User: A tyrosine on a helix of my target, an Actinomycetota protein with a PadR transcription regulator N-terminal domain, meets a serine, a glutamine and a phenylalanine from a 74-residue minibinder. How does that binder sit?

Target: MTAKSMTRAAFFVLTALADRPRHGYGILREIEELSDGEVQLRVGTLYGVLDRLTADGLIVLDREEVQQGRLRRYYRLTDAGVAALDAEAERMAAGAGAAKRRIAEGRRAGAPARPAARPAEPPTAPGLAGGYA

Starting binder: MTELEKEAERVIERLDDIVEKYIEDGDMNLDEAESVLKRFDDMIEDPNLPEEYKSQIRFHKGFFEEILDEYKEK

Advisor: That tyrosine is the target's Y47. Binder helix 3 runs past it, laying F59 and F63 on a largely nonpolar patch around target V43 and L46, with acidic residues farther along near target R70 and R72. Binder helix 1 presents D17 and E20 to target R42. All structures and binding changes here are computed by a model, with nothing measured.

User: What does D16E do in binder helix 1?

Advisor: Predicted affinity is lower, so D16 stays. The aspartate rests on target V43 and hydrogen-bonds to the backbone of G44. Glutamate keeps both and adds contacts with R42 and the V43 backbone, but binder D17 loses its salt bridge to R42 and binder S55 its hydrogen bond to Y47. The extra length may nudge the binder out of register.

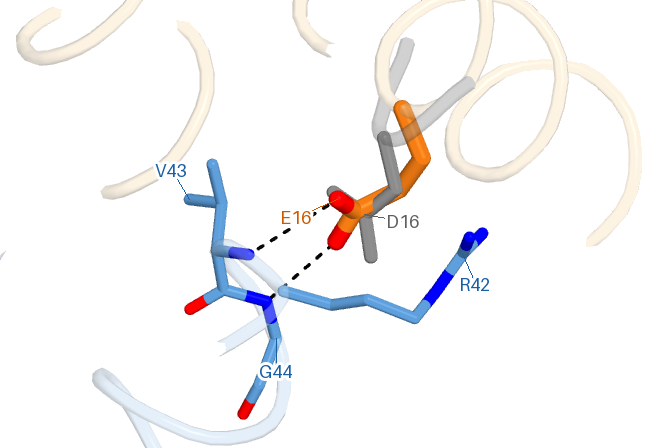
D16E beside target R42, V43 and G44, with the old side chain gray, the new one orange and target residues blue. Dashes in these pictures mark polar contacts in a single prediction; the text follows the consensus of the predictions, so the two can differ.

User: And Q56K/E66S in helix 3?

Advisor: Predicted binding is greatly reduced, and the pair is dropped. Q56 lies against target Y47, while E66 hydrogen-bonds to target H23 and touches R72. The model cannot place the variant reliably, so there are no new contacts to interpret.

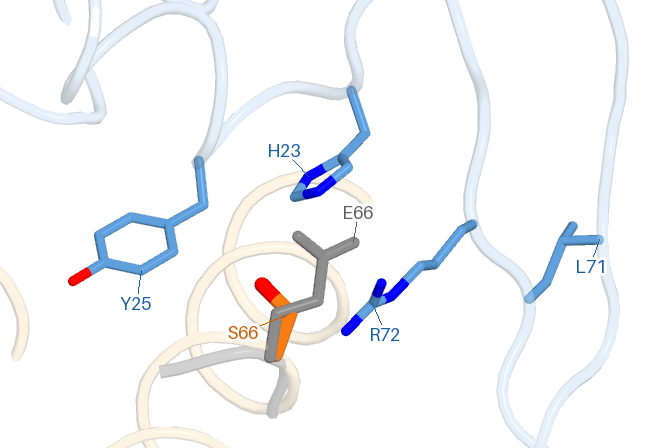
E66S near target H23, Y25, L71 and R72, with the variant overlaid on the earlier pose.

User: How about E52S/Q56K?

Advisor: This variant is predicted to be deleterious and is not kept. In helix 3, E52 has no stable partner and serine only grazes target Y47, while lysine lies on that ring as glutamine does. These similar contacts do not explain the loss.

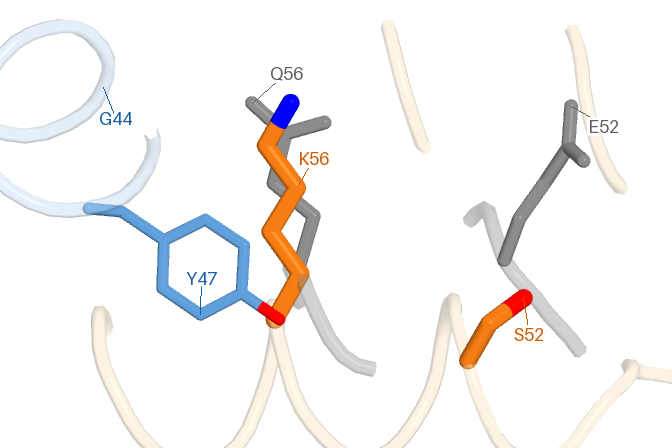
Q56K and E52S beside target G44 and Y47.

User: What about Q56K/G62E/E66S?

Advisor: Predicted affinity is higher, and this becomes the working design. K56 stays on target Y47, though binder S55 loses its hydrogen bond there. S66 trades target H23 for contact with Y25 and a hydrogen bond to R72. Where glycine makes no lasting contact, E62 lies along target L71 and R73 and forms a salt bridge with the arginine. Only G62E separates this variant from Q56K/E66S, so it accounts for the turnaround, probably through that charge pair and perhaps by steadying helix 3.

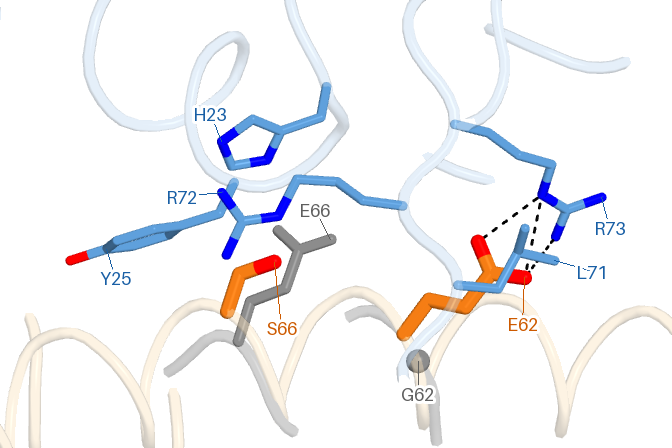
E66S and G62E with target H23, Y25, L71, R72 and R73.

User: Starting from there, what does I23M/S66V give?

Advisor: Predicted binding is improved, and both changes are carried forward. In helix 1, I23 touches target L28, whereas methionine reaches Y25. Valine gives up the serine's hydrogen bond but nestles among target H23, Y25 and R72; a backbone hydrogen bond between binder E65 and target R70 also goes. Better nonpolar cover around Y25 is a plausible reason, though either change could supply it.

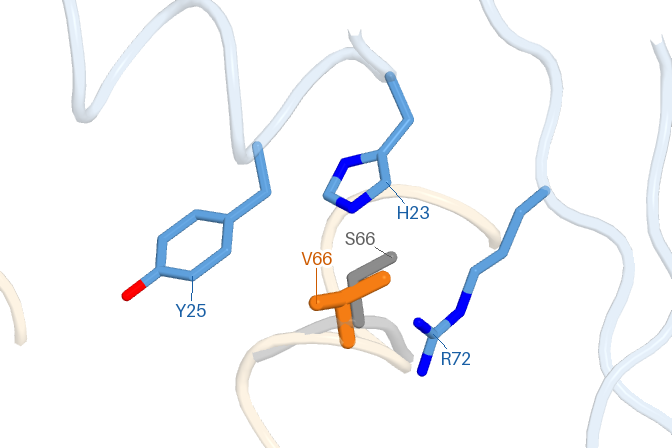
S66V among target H23, Y25 and R72.

User: What happens with E13R?

Advisor: The change is predicted to be deleterious, so E13 remains. In the working design this helix 1 glutamate forms a salt bridge with target R42, which arginine merely brushes. Replacing an attraction with like charges probably explains the cost.

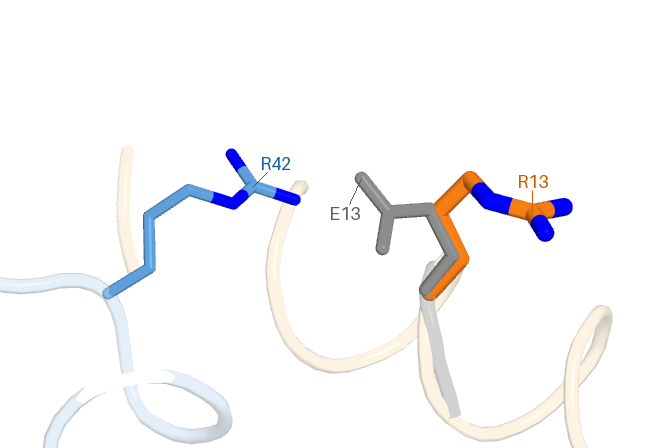
E13R next to target R42.

User: And F63V, in helix 3?

Advisor: Predicted affinity is higher, and V63 joins the working design. Phenylalanine touches target G24, Y25, L28, V43 and L46; valine keeps G24, Y25 and V43. Meanwhile binder D16 gains contact with target R42, M23 reaches R29, and S55 recovers its hydrogen bond to Y47. The smaller side chain seems to let both helices settle more closely.

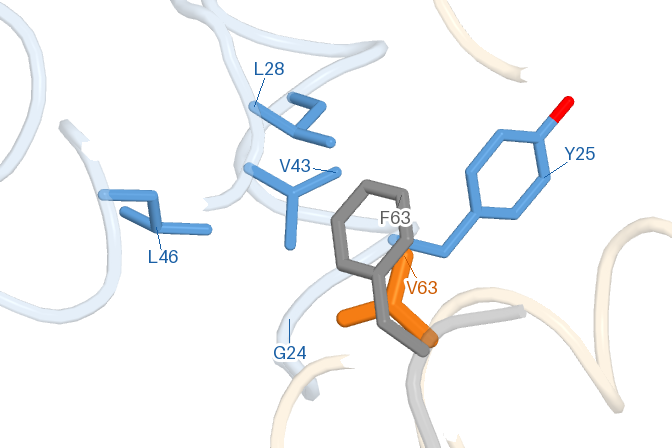
F63V with target G24, Y25, L28, V43 and L46.

User: How does E20D/S55W fare?

Advisor: Predicted binding is reduced, and neither change stays. D20 retains the salt bridge to target R42 but loses the glutamate's backbone hydrogen bond with Q40. W55 leans on target R73 in place of serine's hydrogen bond to Y47. Around R42, binder E13 gains a salt bridge and D16 loses contact. Either missing hydrogen bond could matter.

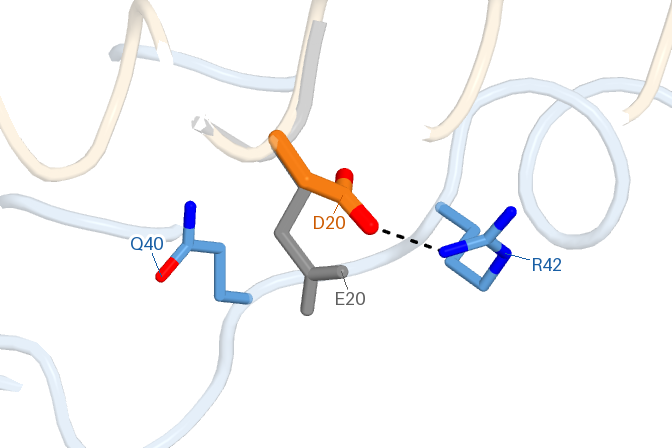
E20D beside target Q40 and R42.

User: What about M23F/F59Y/E62Y?

Advisor: Predicted affinity is much lower, and the working design stands. M23 lies on target Y25, L28 and R29, F59 sits among G24, V43, L46, Y47 and L50, and E62 pairs with R73. No dependable pose emerges for the variant. Crowding, a hydroxyl in a nonpolar patch and the lost charge are all possible causes.

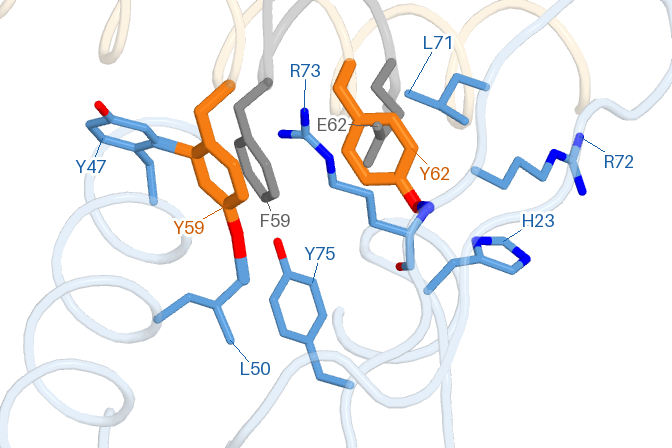
F59Y and E62Y with target H23, Y47, L50, L71, R72, R73 and Y75.

User: Does E65Q matter?

Advisor: It is predicted to be neutral and is not adopted. Glutamine in this helix 3 position still touches target R70 without the salt bridge, and binder E62 adds a hydrogen bond to the R73 backbone. The charge at 65 appears dispensable.

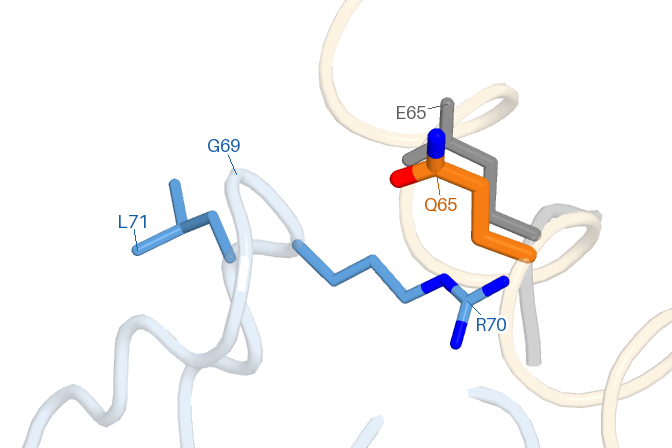
E65Q near target G69, R70 and L71.

User: And K56A/D69E?

Advisor: Predicted binding is essentially unchanged, so K56 and D69 stay. Alanine still touches target Y47, suggesting that the lysine's length adds little. Near the end of helix 3, E69 pairs with both target R70 and R72, where aspartate reaches only R70, yet the variant gains nothing overall.

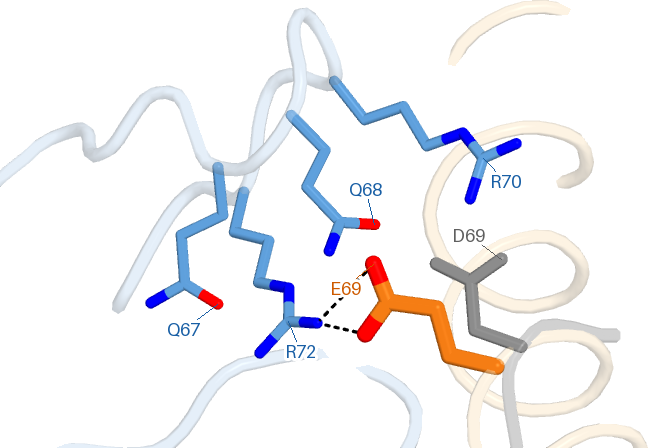
D69E with target Q67, Q68, R70 and R72.

User: What does Y22W/E24Y/E62P do?

Advisor: It is predicted to be strongly deleterious and is discarded. In helix 1, Y22 and E24 only skim target Y25 and Q40, respectively, while E62 holds R73. The variant's placement is too uncertain to read. Proline removes that salt bridge and tends to break helices, making it a likely suspect, but the new aromatics may contribute.

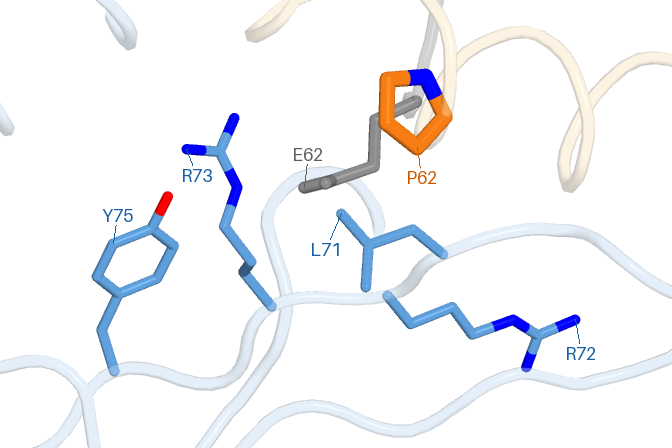
E62P near target L71, R72, R73 and Y75, with the variant overlaid on the earlier pose.

User: How about D69A?

Advisor: Predicted affinity is about the same, and D69 is retained. Alanine loses the salt bridge to target R70 and finds no other partner. Binder E62 gains a hydrogen bond to the R73 backbone, while D16 slips off V43. As at position 65, pairing with R70 seems to count for little.

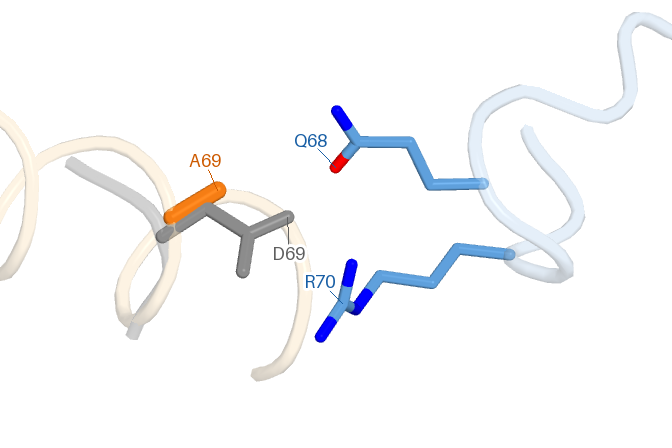
D69A beside target Q68 and R70.

User: What comes of E20A/F59M?

Advisor: Predicted binding is sharply reduced, so both are rejected. A20 lets go of target Q40 and R42, and M59 keeps only Y47 from the phenylalanine's broad footprint. Binder V63 now touches Y47, but S55 loses its hydrogen bond there and D16 leaves target V43 and G44. Both helices appear to lose their grip, and the blame cannot be divided.

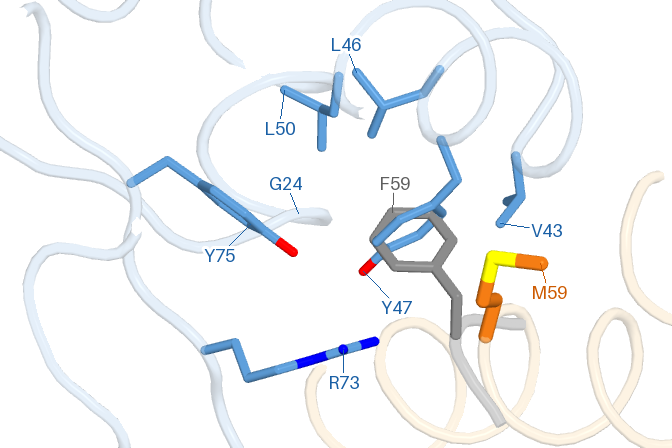
F59M with target G24, V43, L46, Y47, L50, R73 and Y75.

User: And E52R/S55Q/E62L?

Advisor: Predicted affinity is far lower, and the variant is set aside. E52's light touch on target Y47, S55's hydrogen bond to it and E62's salt bridge to R73 all vanish, and none of the replacements finds a steady partner. The binder shifts, taking V66 off target H23. Those polar links may help position helix 3.

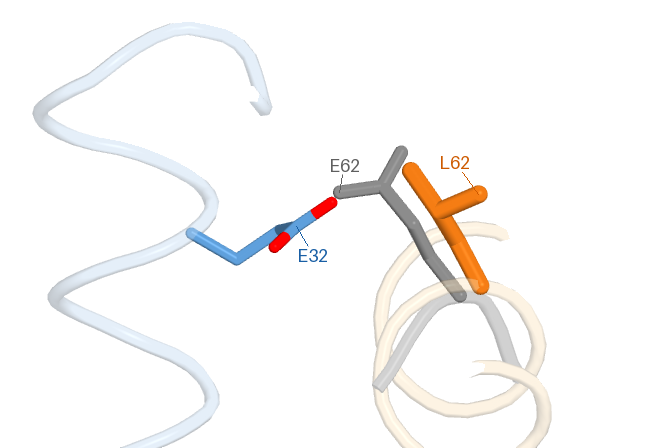
E62L and target E32, with the old binder overlaid on the new pose.

User: What about Y22M/E62L?

Advisor: This pair is predicted to be strongly deleterious, leaving the working design as it is. M22 loses the tyrosine's faint contact with target Y25. L62 still lies on target L71 and R73 but cannot form a salt bridge. Binder D16 also loses V43, and the hydrogen bonds from S55 to Y47 and E70 to Y25 disappear. Nonpolar contact alone seems insufficient at 62, although Y22M could share responsibility.

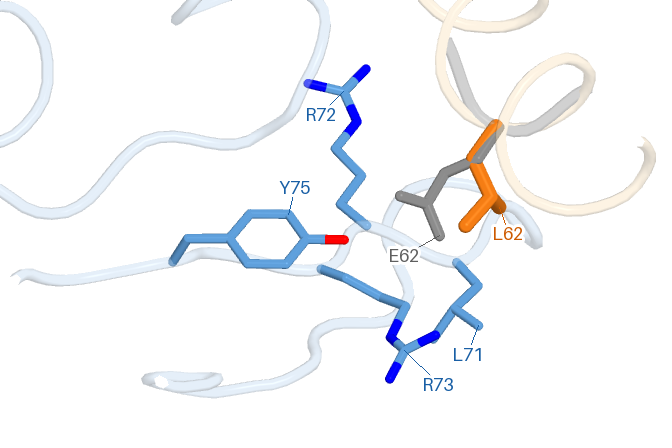
E62L against target L71, R72, R73 and Y75.

User: How does D16K behave?

Advisor: Predicted binding is greatly reduced, so D16 is kept. Aspartate fits against target R42 and V43 while hydrogen-bonding to the G44 backbone; with lysine, the model settles on no reliable arrangement. A long, positive side chain probably clashes with R42. Together with D16E, this suggests that both length and charge matter here.

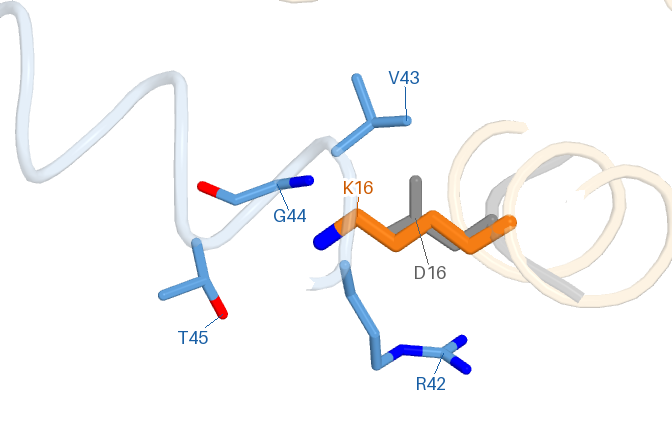
D16K near target R42, V43, G44 and T45, with the variant overlaid on the earlier pose.

User: And F59K/E62R?

Advisor: Predicted affinity is lower, and neither change is taken up. The binder adopts a different pose, with K59 forming a salt bridge to target E33 and R62 one to target E32. Positive charges presumably suit neither the nonpolar patch that F59 covers nor R73, the partner of E62, and the new pairings do not make up the difference.

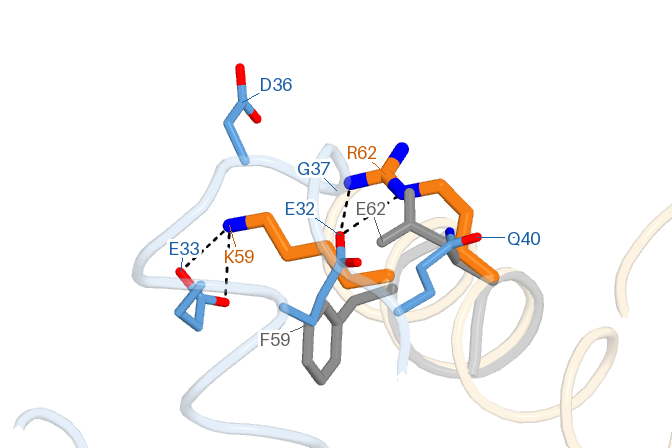
F59K and E62R with target E32, E33, D36, G37 and Q40, the old binder overlaid on the new pose.

User: What does V66S/D69E give?

Advisor: Predicted binding is effectively unchanged, so V66 and D69 remain. Serine keeps target Y25 but loses H23 and R72, while E69 pairs with R70 and R72, and binder E62 hydrogen-bonds to the R73 backbone. Either E69 compensates, or valine matters little and the gain from I23M/S66V owes more to methionine.

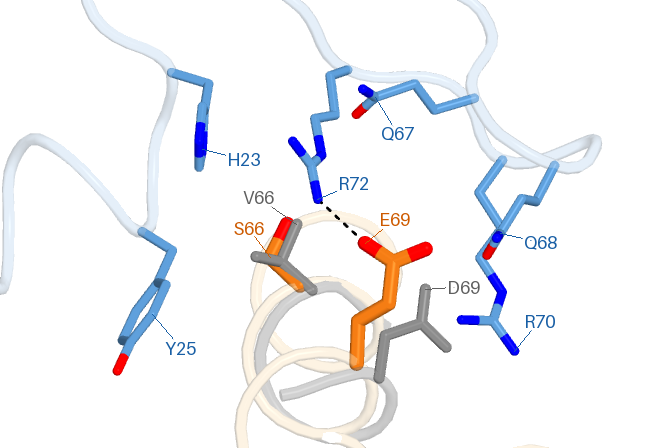
V66S and D69E with target H23, Y25, Q67, Q68, R70 and R72.

User: Which design comes out best overall?

Advisor: The one carrying I23M/Q56K/G62E/F63V/E66V. Its predicted affinity is far higher than that of the starting binder, and its interface is modelled with confidence.

Final binder: MTELEKEAERVIERLDDIVEKYMEDGDMNLDEAESVLKRFDDMIEDPNLPEEYKSKIRFHKEVFEVILDEYKEK

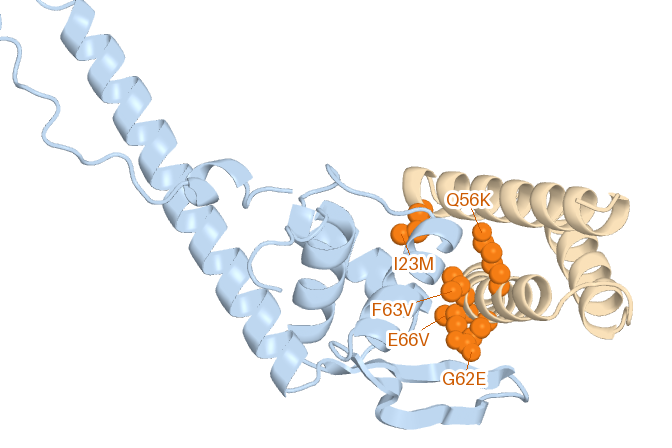
The whole final complex, with the target pale blue, the binder pale orange and side chains that differ from the start as orange spheres.

User: So what does this target want from a binder?

Advisor: The predictions favor a nonpolar center flanked by well-placed acids. In the center, binder F59 covers target V43, L46, Y47 and L50, and every variant replacing it fares worse, though always with other changes. Position 63 does better with valine than phenylalanine, and M23 and V66 gather around target Y25.

On one flank, the predictions favor a short aspartate at binder position 16, against the target's G44 backbone, with E13, D17 and E20 near R42. On the other, they favor glutamate at 62, facing target R73. A small hydrogen-bonding serine at 55 appears to suit target Y47, while positions 56, 65 and 69 are tolerant, and salt bridges to R70 seem to add little.

The predictions argue against positive charge near target R42 or R73, a longer side chain at binder position 16, bulk at 63, and giving up either the ring at 59 or the acid at 62.